User: How does this nanobody sit on its target, a bacterial STAS domain-containing protein?

Target: MSHIERKDGVVTMKPGVDIVASQCVGLKKEFLEIINSGEKKISIDLSETEMIDSSGIGLLISIRNSLANNGGGEIELIHLSDDLRQLFKVMRLDNHFTIR

Starting nanobody: QVQLQESGGGLVQAGGSLRLSCAASGNLSGVILMGWYRQAPGKERELVAGILDSDFTLYADSVKGRFTISRDNAKNTVYLQMNSLKPEDTAVYYCAVLQRGEPHPGSVTVYWGQGTQVTVSS

Predicted starting complex, target first:
């Protein structure tokens, strides 16, 4: 389901599910463990994520803020669907995340 | 299908305060975010502050600690309290409502207010 890969100082985390309210508690714990372990560069692979609801958006911003407070860089988002790319563009969240 | 009524704005000296309000009406099903964007001459429209339907708030880094967004759900109204205003806050401020369409996941419609000028003199 979720998958974590560490390579070249970057942690790539793939949720493998939609980032919606029912998933946010578990996902938050996984991301905080990564941040608390001292990782400074996080990439989120959204290849199996079709939906991000308002709770999911809040989670991603909270994680970005936590990483920044821990001396890390910006969070990278990769493999977004066209729908998710449009959502982030409209909300201007591309100013808060590096979108590849 | 969403109507926005903005108020507030105007001219204020640096260090001053203003409060913007935006009342939304119409079909508000599926609203993800209500908030404020701004656009200075020659610049892109940028998010200033938003409040999600989960009550999570987000702010541009440039206004964090000075601006506060709040919501009155009974009136479907959001407020932007702008304190410690600086000349660089001068812009047209637009209320926005982002609404997710039912038929298409990730599909979003943005409704914009007409905009209100905020001018901060030095």

Model: All structures and outcomes here are a model's predictions, not laboratory measurements. Residues are numbered sequentially along each chain, not by an antibody scheme.

The binder's L33 in CDR1 and L98, V108 and V110 in CDR3 cover a hydrophobic patch formed by target L87, V90 and M91. In CDR2, L52 and F56 lie against the target helix carrying S54, I57, G58 and I61, and binder D53 hydrogen-bonds to target S54. Binder R100 reaches target M51 and the backbone of I52, while the framework meets target R92 and R64.

User: What does V110->R do to the binder?

Model: V110, in CDR3, rests against target V90. With arginine there, the modelled interaction gets weaker. The candidate has no reliable pose, so its contacts are uncertain, but a long, charged side chain probably suits this hydrophobic spot poorly. Valine stays.

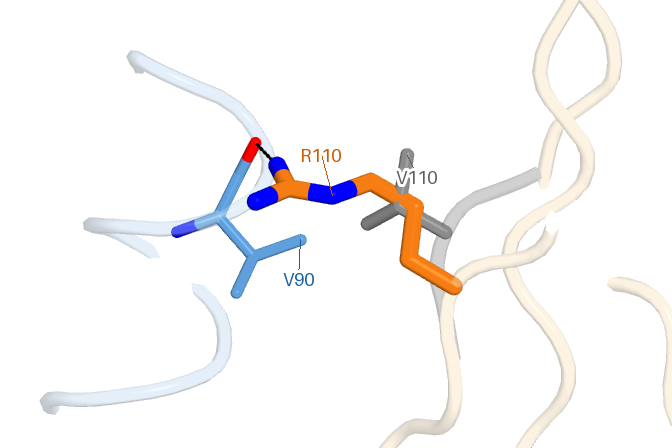
V110->R beside target V90, with the old side chain gray, the new one orange and target residues blue. The close-ups each come from a single predicted structure, whose polar contacts are dashed; the text follows the consensus of the predictions, so the two can differ.

User: What about D53->E in CDR2?

Model: The binder's aspartate hydrogen-bonds to target S54. The modelled interaction is essentially unchanged. Glutamate only grazes that serine, and binder L33 loses its packing on target M91. Keeping the negative charge may be what makes the substitution tolerable, but it is not adopted.

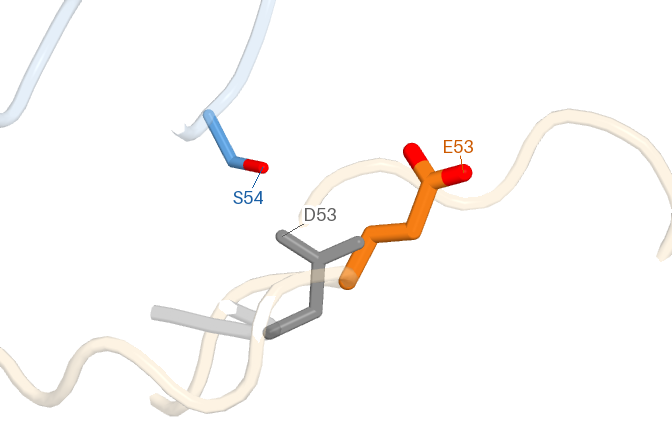
D53->E near target S54.

User: And I32->F?

Model: I32, in CDR1, only brushes target S54, I57 and L87. This time the modelled interaction gets stronger. Phenylalanine packs against target D53, S54, L87 and M91, and the binder's S54 gains a hydrogen bond to the target's S54, although binder L98 loses target M91. The ring likely fills space that isoleucine leaves open. This becomes the best design so far.

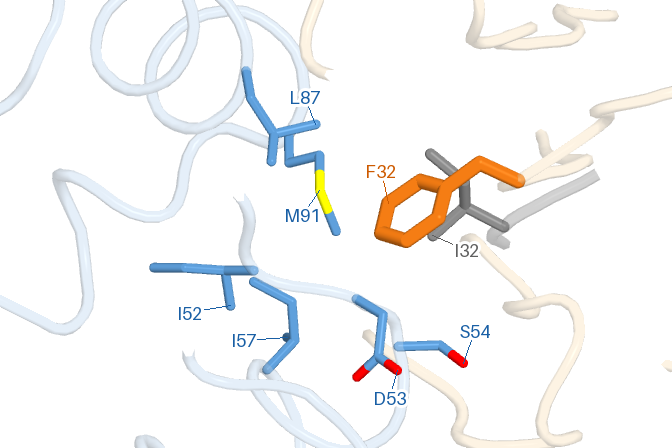
I32->F among target I52, D53, S54, I57, L87 and M91.

User: How do S54->G and V108->L fare together?

Model: Binder S54, in CDR2, supplies that new hydrogen bond, and V108, in CDR3, lies on target L87. The pair weakens the modelled interaction and is dropped. Leucine still meets target L87, but glycine hardly reaches target S54, and binder H104 loses a hydrogen bond to target D83. The missing polar contacts may be the cost, though neither substitution can be blamed alone.

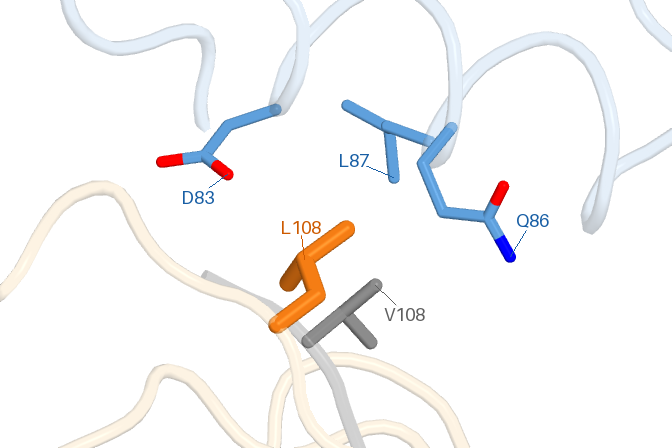
V108->L beside target D83, Q86 and L87.

User: What happens with V110->P?

Model: Again the residue replaced is the CDR3 valine on target V90. The modelled interaction strengthens, making this the best design so far. Proline itself touches target Q86 and V90 only lightly, but binder V108 now packs against target Q86. Proline restricts the backbone, so it may hold the loop in a useful shape without bringing in a charge as arginine does.

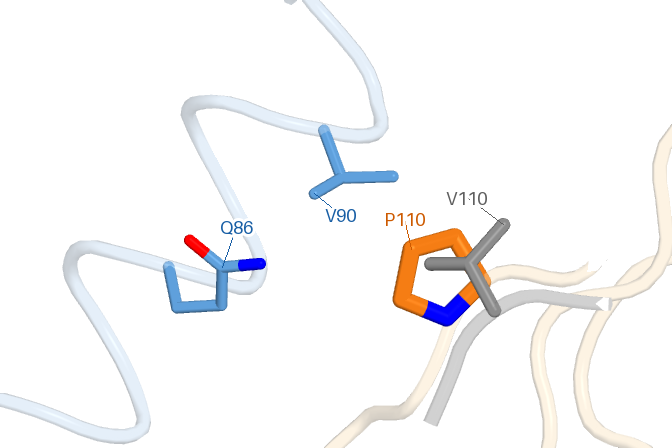
V110->P near target Q86 and V90.

User: Suppose L33->Y is combined with F56->L?

Model: By now L33, in CDR1, only skims target M91, while F56, in CDR2, leans on target G58 and I61. Together the substitutions give a stronger modelled interaction, and both carry forward.

Tyrosine packs on target M91, whereas leucine makes only light contact with the helix. Binder L52 gains target M91, L98 gains target L87, and V108 forms a backbone hydrogen bond to target D83. Binder F32 gives up target D53, S54 and M91. The interface seems to resettle around the hydrophobic patch, but the credit cannot be divided.

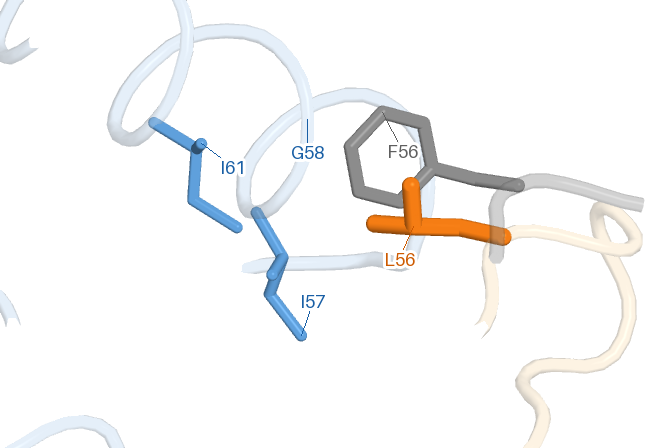
F56->L beside target I57, G58 and I61.

User: What does L58->F do?

Model: This CDR2 leucine sits just within reach of target I61, M91 and L93. The modelled interaction holds about level, so leucine stays. Phenylalanine does pack against target I61 and M91, which shows that closer contact need not bring a predicted gain.

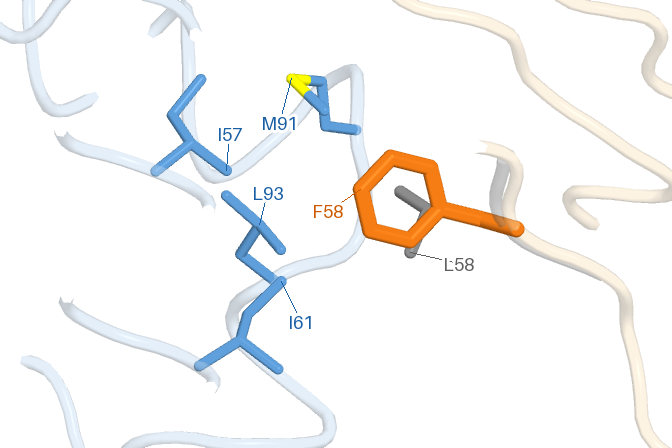
L58->F among target I57, I61, M91 and L93.

User: And Y33->W?

Model: The CDR1 tyrosine lies against target M91. Little changes in the modelled interaction, and tyrosine is retained. Tryptophan keeps that contact, while binder L98 loses target L87. Either aromatic ring seems able to cover the methionine, with no evident reward for extra size.

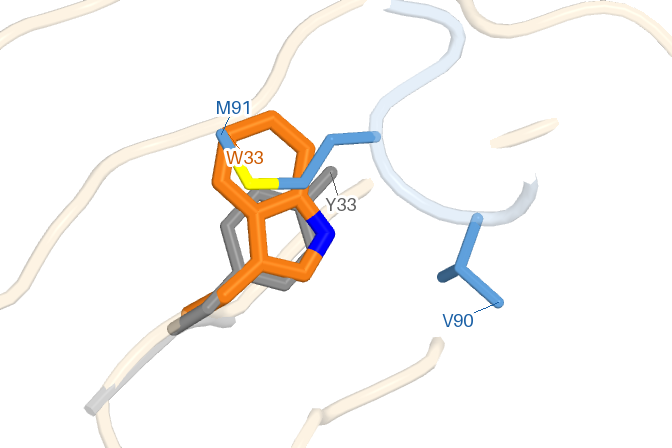
Y33->W beside target V90 and M91.

User: How about F32->S with L56->I?

Model: F32, in CDR1, packs on target L87, and L56, in CDR2, grazes target I57, G58 and I61. The modelled interaction gets much weaker, and neither substitution is kept. Serine finds no lasting contact, isoleucine just brushes target S54 and G58, and binder V108 loses its backbone bond to target D83. Removing the ring is a plausible cause, given its earlier benefit, but isoleucine may contribute.

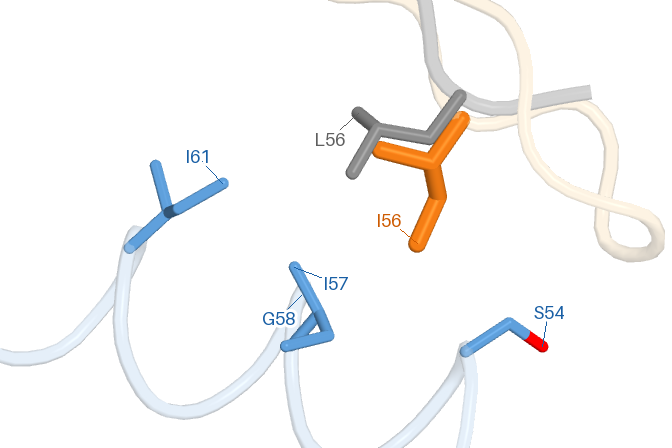
L56->I near target S54, I57, G58 and I61.

User: What comes of L98->M and P105->M, both in CDR3?

Model: L98 rests on target L87 and V90, and P105 lightly touches target M51. The result is a weaker modelled interaction, so the pair is set aside. M98 keeps the leucine's contacts and adds target M91, while M105 still only skims target M51. These contacts do not explain the decline, though two flexible side chains might leave the loop less ordered.

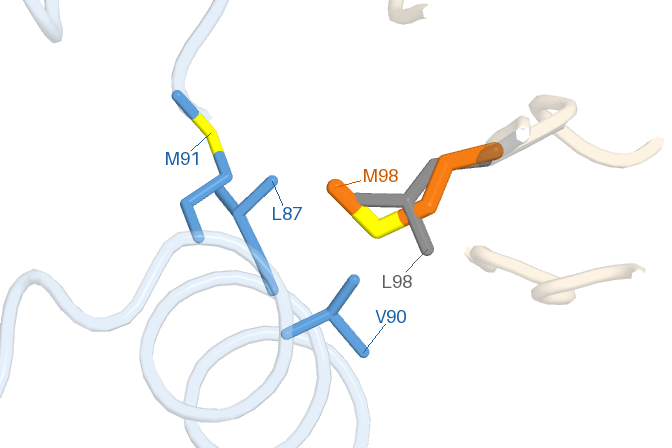
L98->M against target L87, V90 and M91.

User: What if D53->S accompanies L58->F?

Model: In CDR2, binder D53 hydrogen-bonds to target S54, and L58 lies at the edge of target I61, M91 and L93. Here the modelled interaction weakens sharply, and the candidate is discarded. Serine keeps the hydrogen bond, and phenylalanine packs on target I61 and M91 as before. Since L58->F alone is neutral in this same design, suspicion falls on D53->S or the combination. The contacts offer no explanation, but glutamate's tolerance suggests that the negative charge matters.

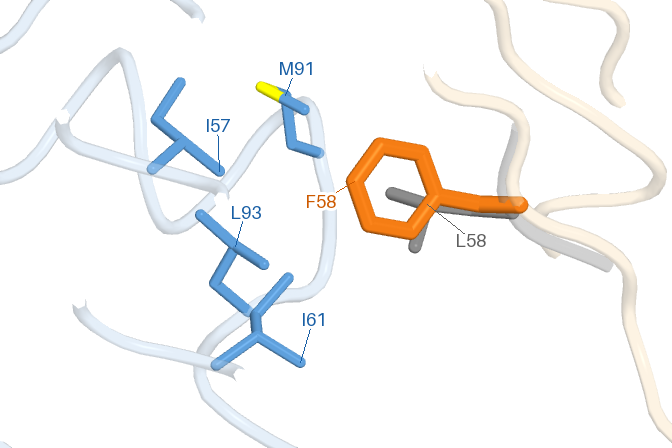
L58->F with target I57, I61, M91 and L93.

User: What about Y33->R?

Model: This replaces the CDR1 ring on target M91. The modelled interaction becomes far weaker, so tyrosine remains. Arginine still packs on the methionine, binder F32 joins it, and binder R45 gains a backbone hydrogen bond to target R92. However, binder Y37, L98 and V108 lose contacts with target V90, L87 and D83, respectively. A charge probably fits badly where leucine, tyrosine and tryptophan are all accommodated.

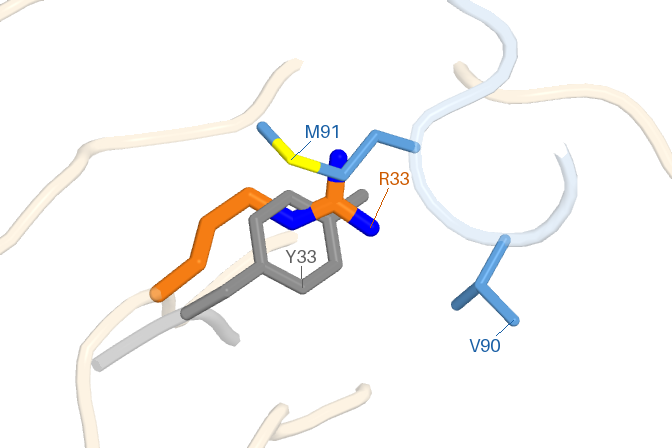
Y33->R beside target V90 and M91.

User: And L98->Q together with H104->Y?

Model: Both are in CDR3, where L98 covers target L87 and V90 and H104 just reaches target D83. A much weaker modelled interaction follows, and both are rejected. The pose is too uncertain to read contacts from. A polar amide on the hydrophobic patch could be responsible, but the tyrosine's part is unknown.

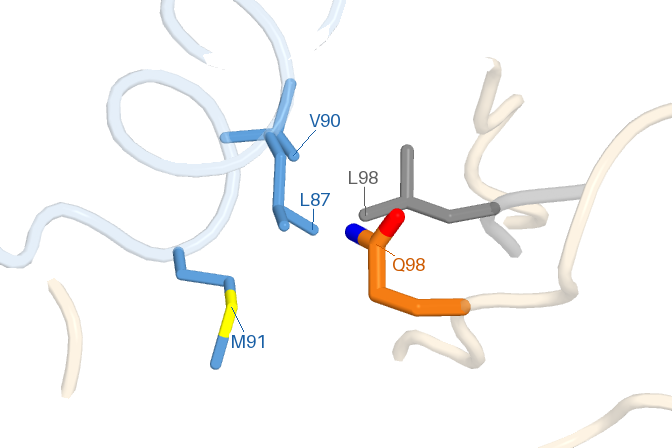
L98->Q near target L87, V90 and M91.

User: How does the binder respond to S29->F and H104->R?

Model: S29, in CDR1, has no consistent contact with the target, and H104, in CDR3, grazes target D83. The modelled interaction grows stronger, and this is now the best design so far.

Arginine forms a salt bridge with target D83, while F29 makes no stable contact. Binder F32 adds packing on target D53, S54 and I57, and binder V108 lets go of target D83. The charge pairing is the most visible explanation, although F29 could help indirectly by reshaping CDR1.

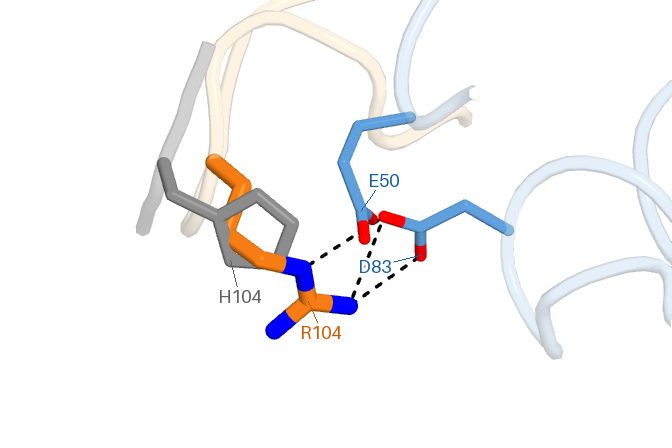
H104->R near target E50 and D83.

User: What about L58->F paired with G106->L?

Model: L58, in CDR2, brushes target I61, M91 and L93, and G106, in CDR3, skims target E50, M51 and D83. With these, the modelled interaction gets weaker, and neither carries forward.

F58 packs on all three of its neighbours, L106 settles on target M51, and binder V108 and P110 gain target D83 and V90, respectively. But binder R100 loses both target M51 and its hydrogen bond to the target I52 backbone, and binder F32 loses target L87. Leucine may displace R100, though this candidate does not separate the substitutions.

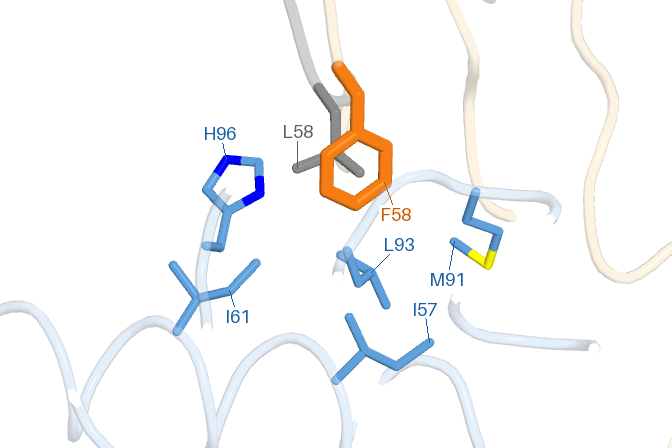
L58->F among target I57, I61, M91, L93 and H96.

User: And G106->A by itself?

Model: The same CDR3 glycine lies close to target E50, M51 and D83. Alanine weakens the modelled interaction, so glycine stays. A106 has no persistent contact, and binder S107 loses a hydrogen bond to target D83. Taken with the leucine candidate, this suggests that the loop needs glycine's small size or backbone freedom.

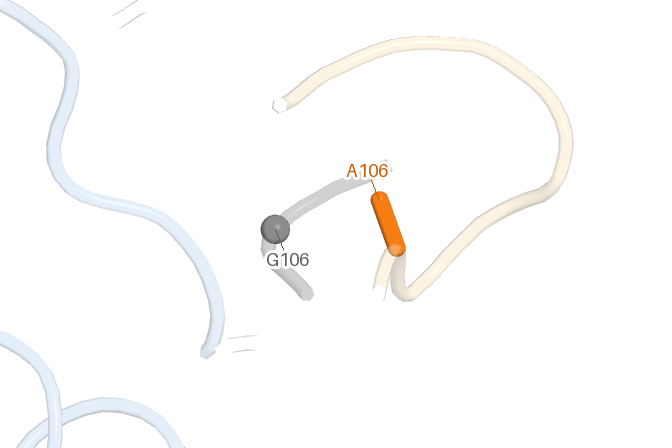
G106->A with the old binder overlaid on the new pose, and no target residue near enough to draw.

User: Which design comes out best overall?

Model: It is the one carrying S29->F, I32->F, L33->Y, F56->L, H104->R and V110->P. Its modelled interaction is far stronger than the starting design's, and the interface is predicted with confidence.

Final nanobody: QVQLQESGGGLVQAGGSLRLSCAASGNLFGVFYMGWYRQAPGKERELVAGILDSDLTLYADSVKGRFTISRDNAKNTVYLQMNSLKPEDTAVYYCAVLQRGEPRPGSVTPYWGQGTQVTVSS

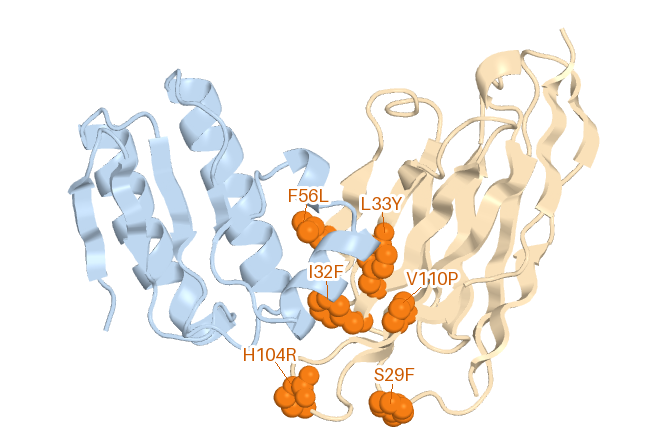
The whole final complex, with the target pale blue, the binder pale orange and side chains that differ from the start as orange spheres.

User: So what does this target want from a binder?

Model: The predictions favor nonpolar cover over target I57, L87, V90 and M91. The binder supplies it through aromatic rings at 32 and 33, leucines at 52 and 98, V108 and framework Y37, with P110 against target Q86 and probably steadying CDR3.

Around that core, they favor specific polar partners: an acidic binder residue at 53 near target S54, R100 bonded to the target I52 backbone, and R104 and S107 meeting target D83.

They argue against arginine at binder positions 33 and 110, and against replacing G106. Less certainly, since the evidence comes from paired substitutions, they disfavor polar residues at 32 and 98 and the loss of charge at 53. Extra bulk at 58, or beyond tyrosine at 33, brings no predicted gain.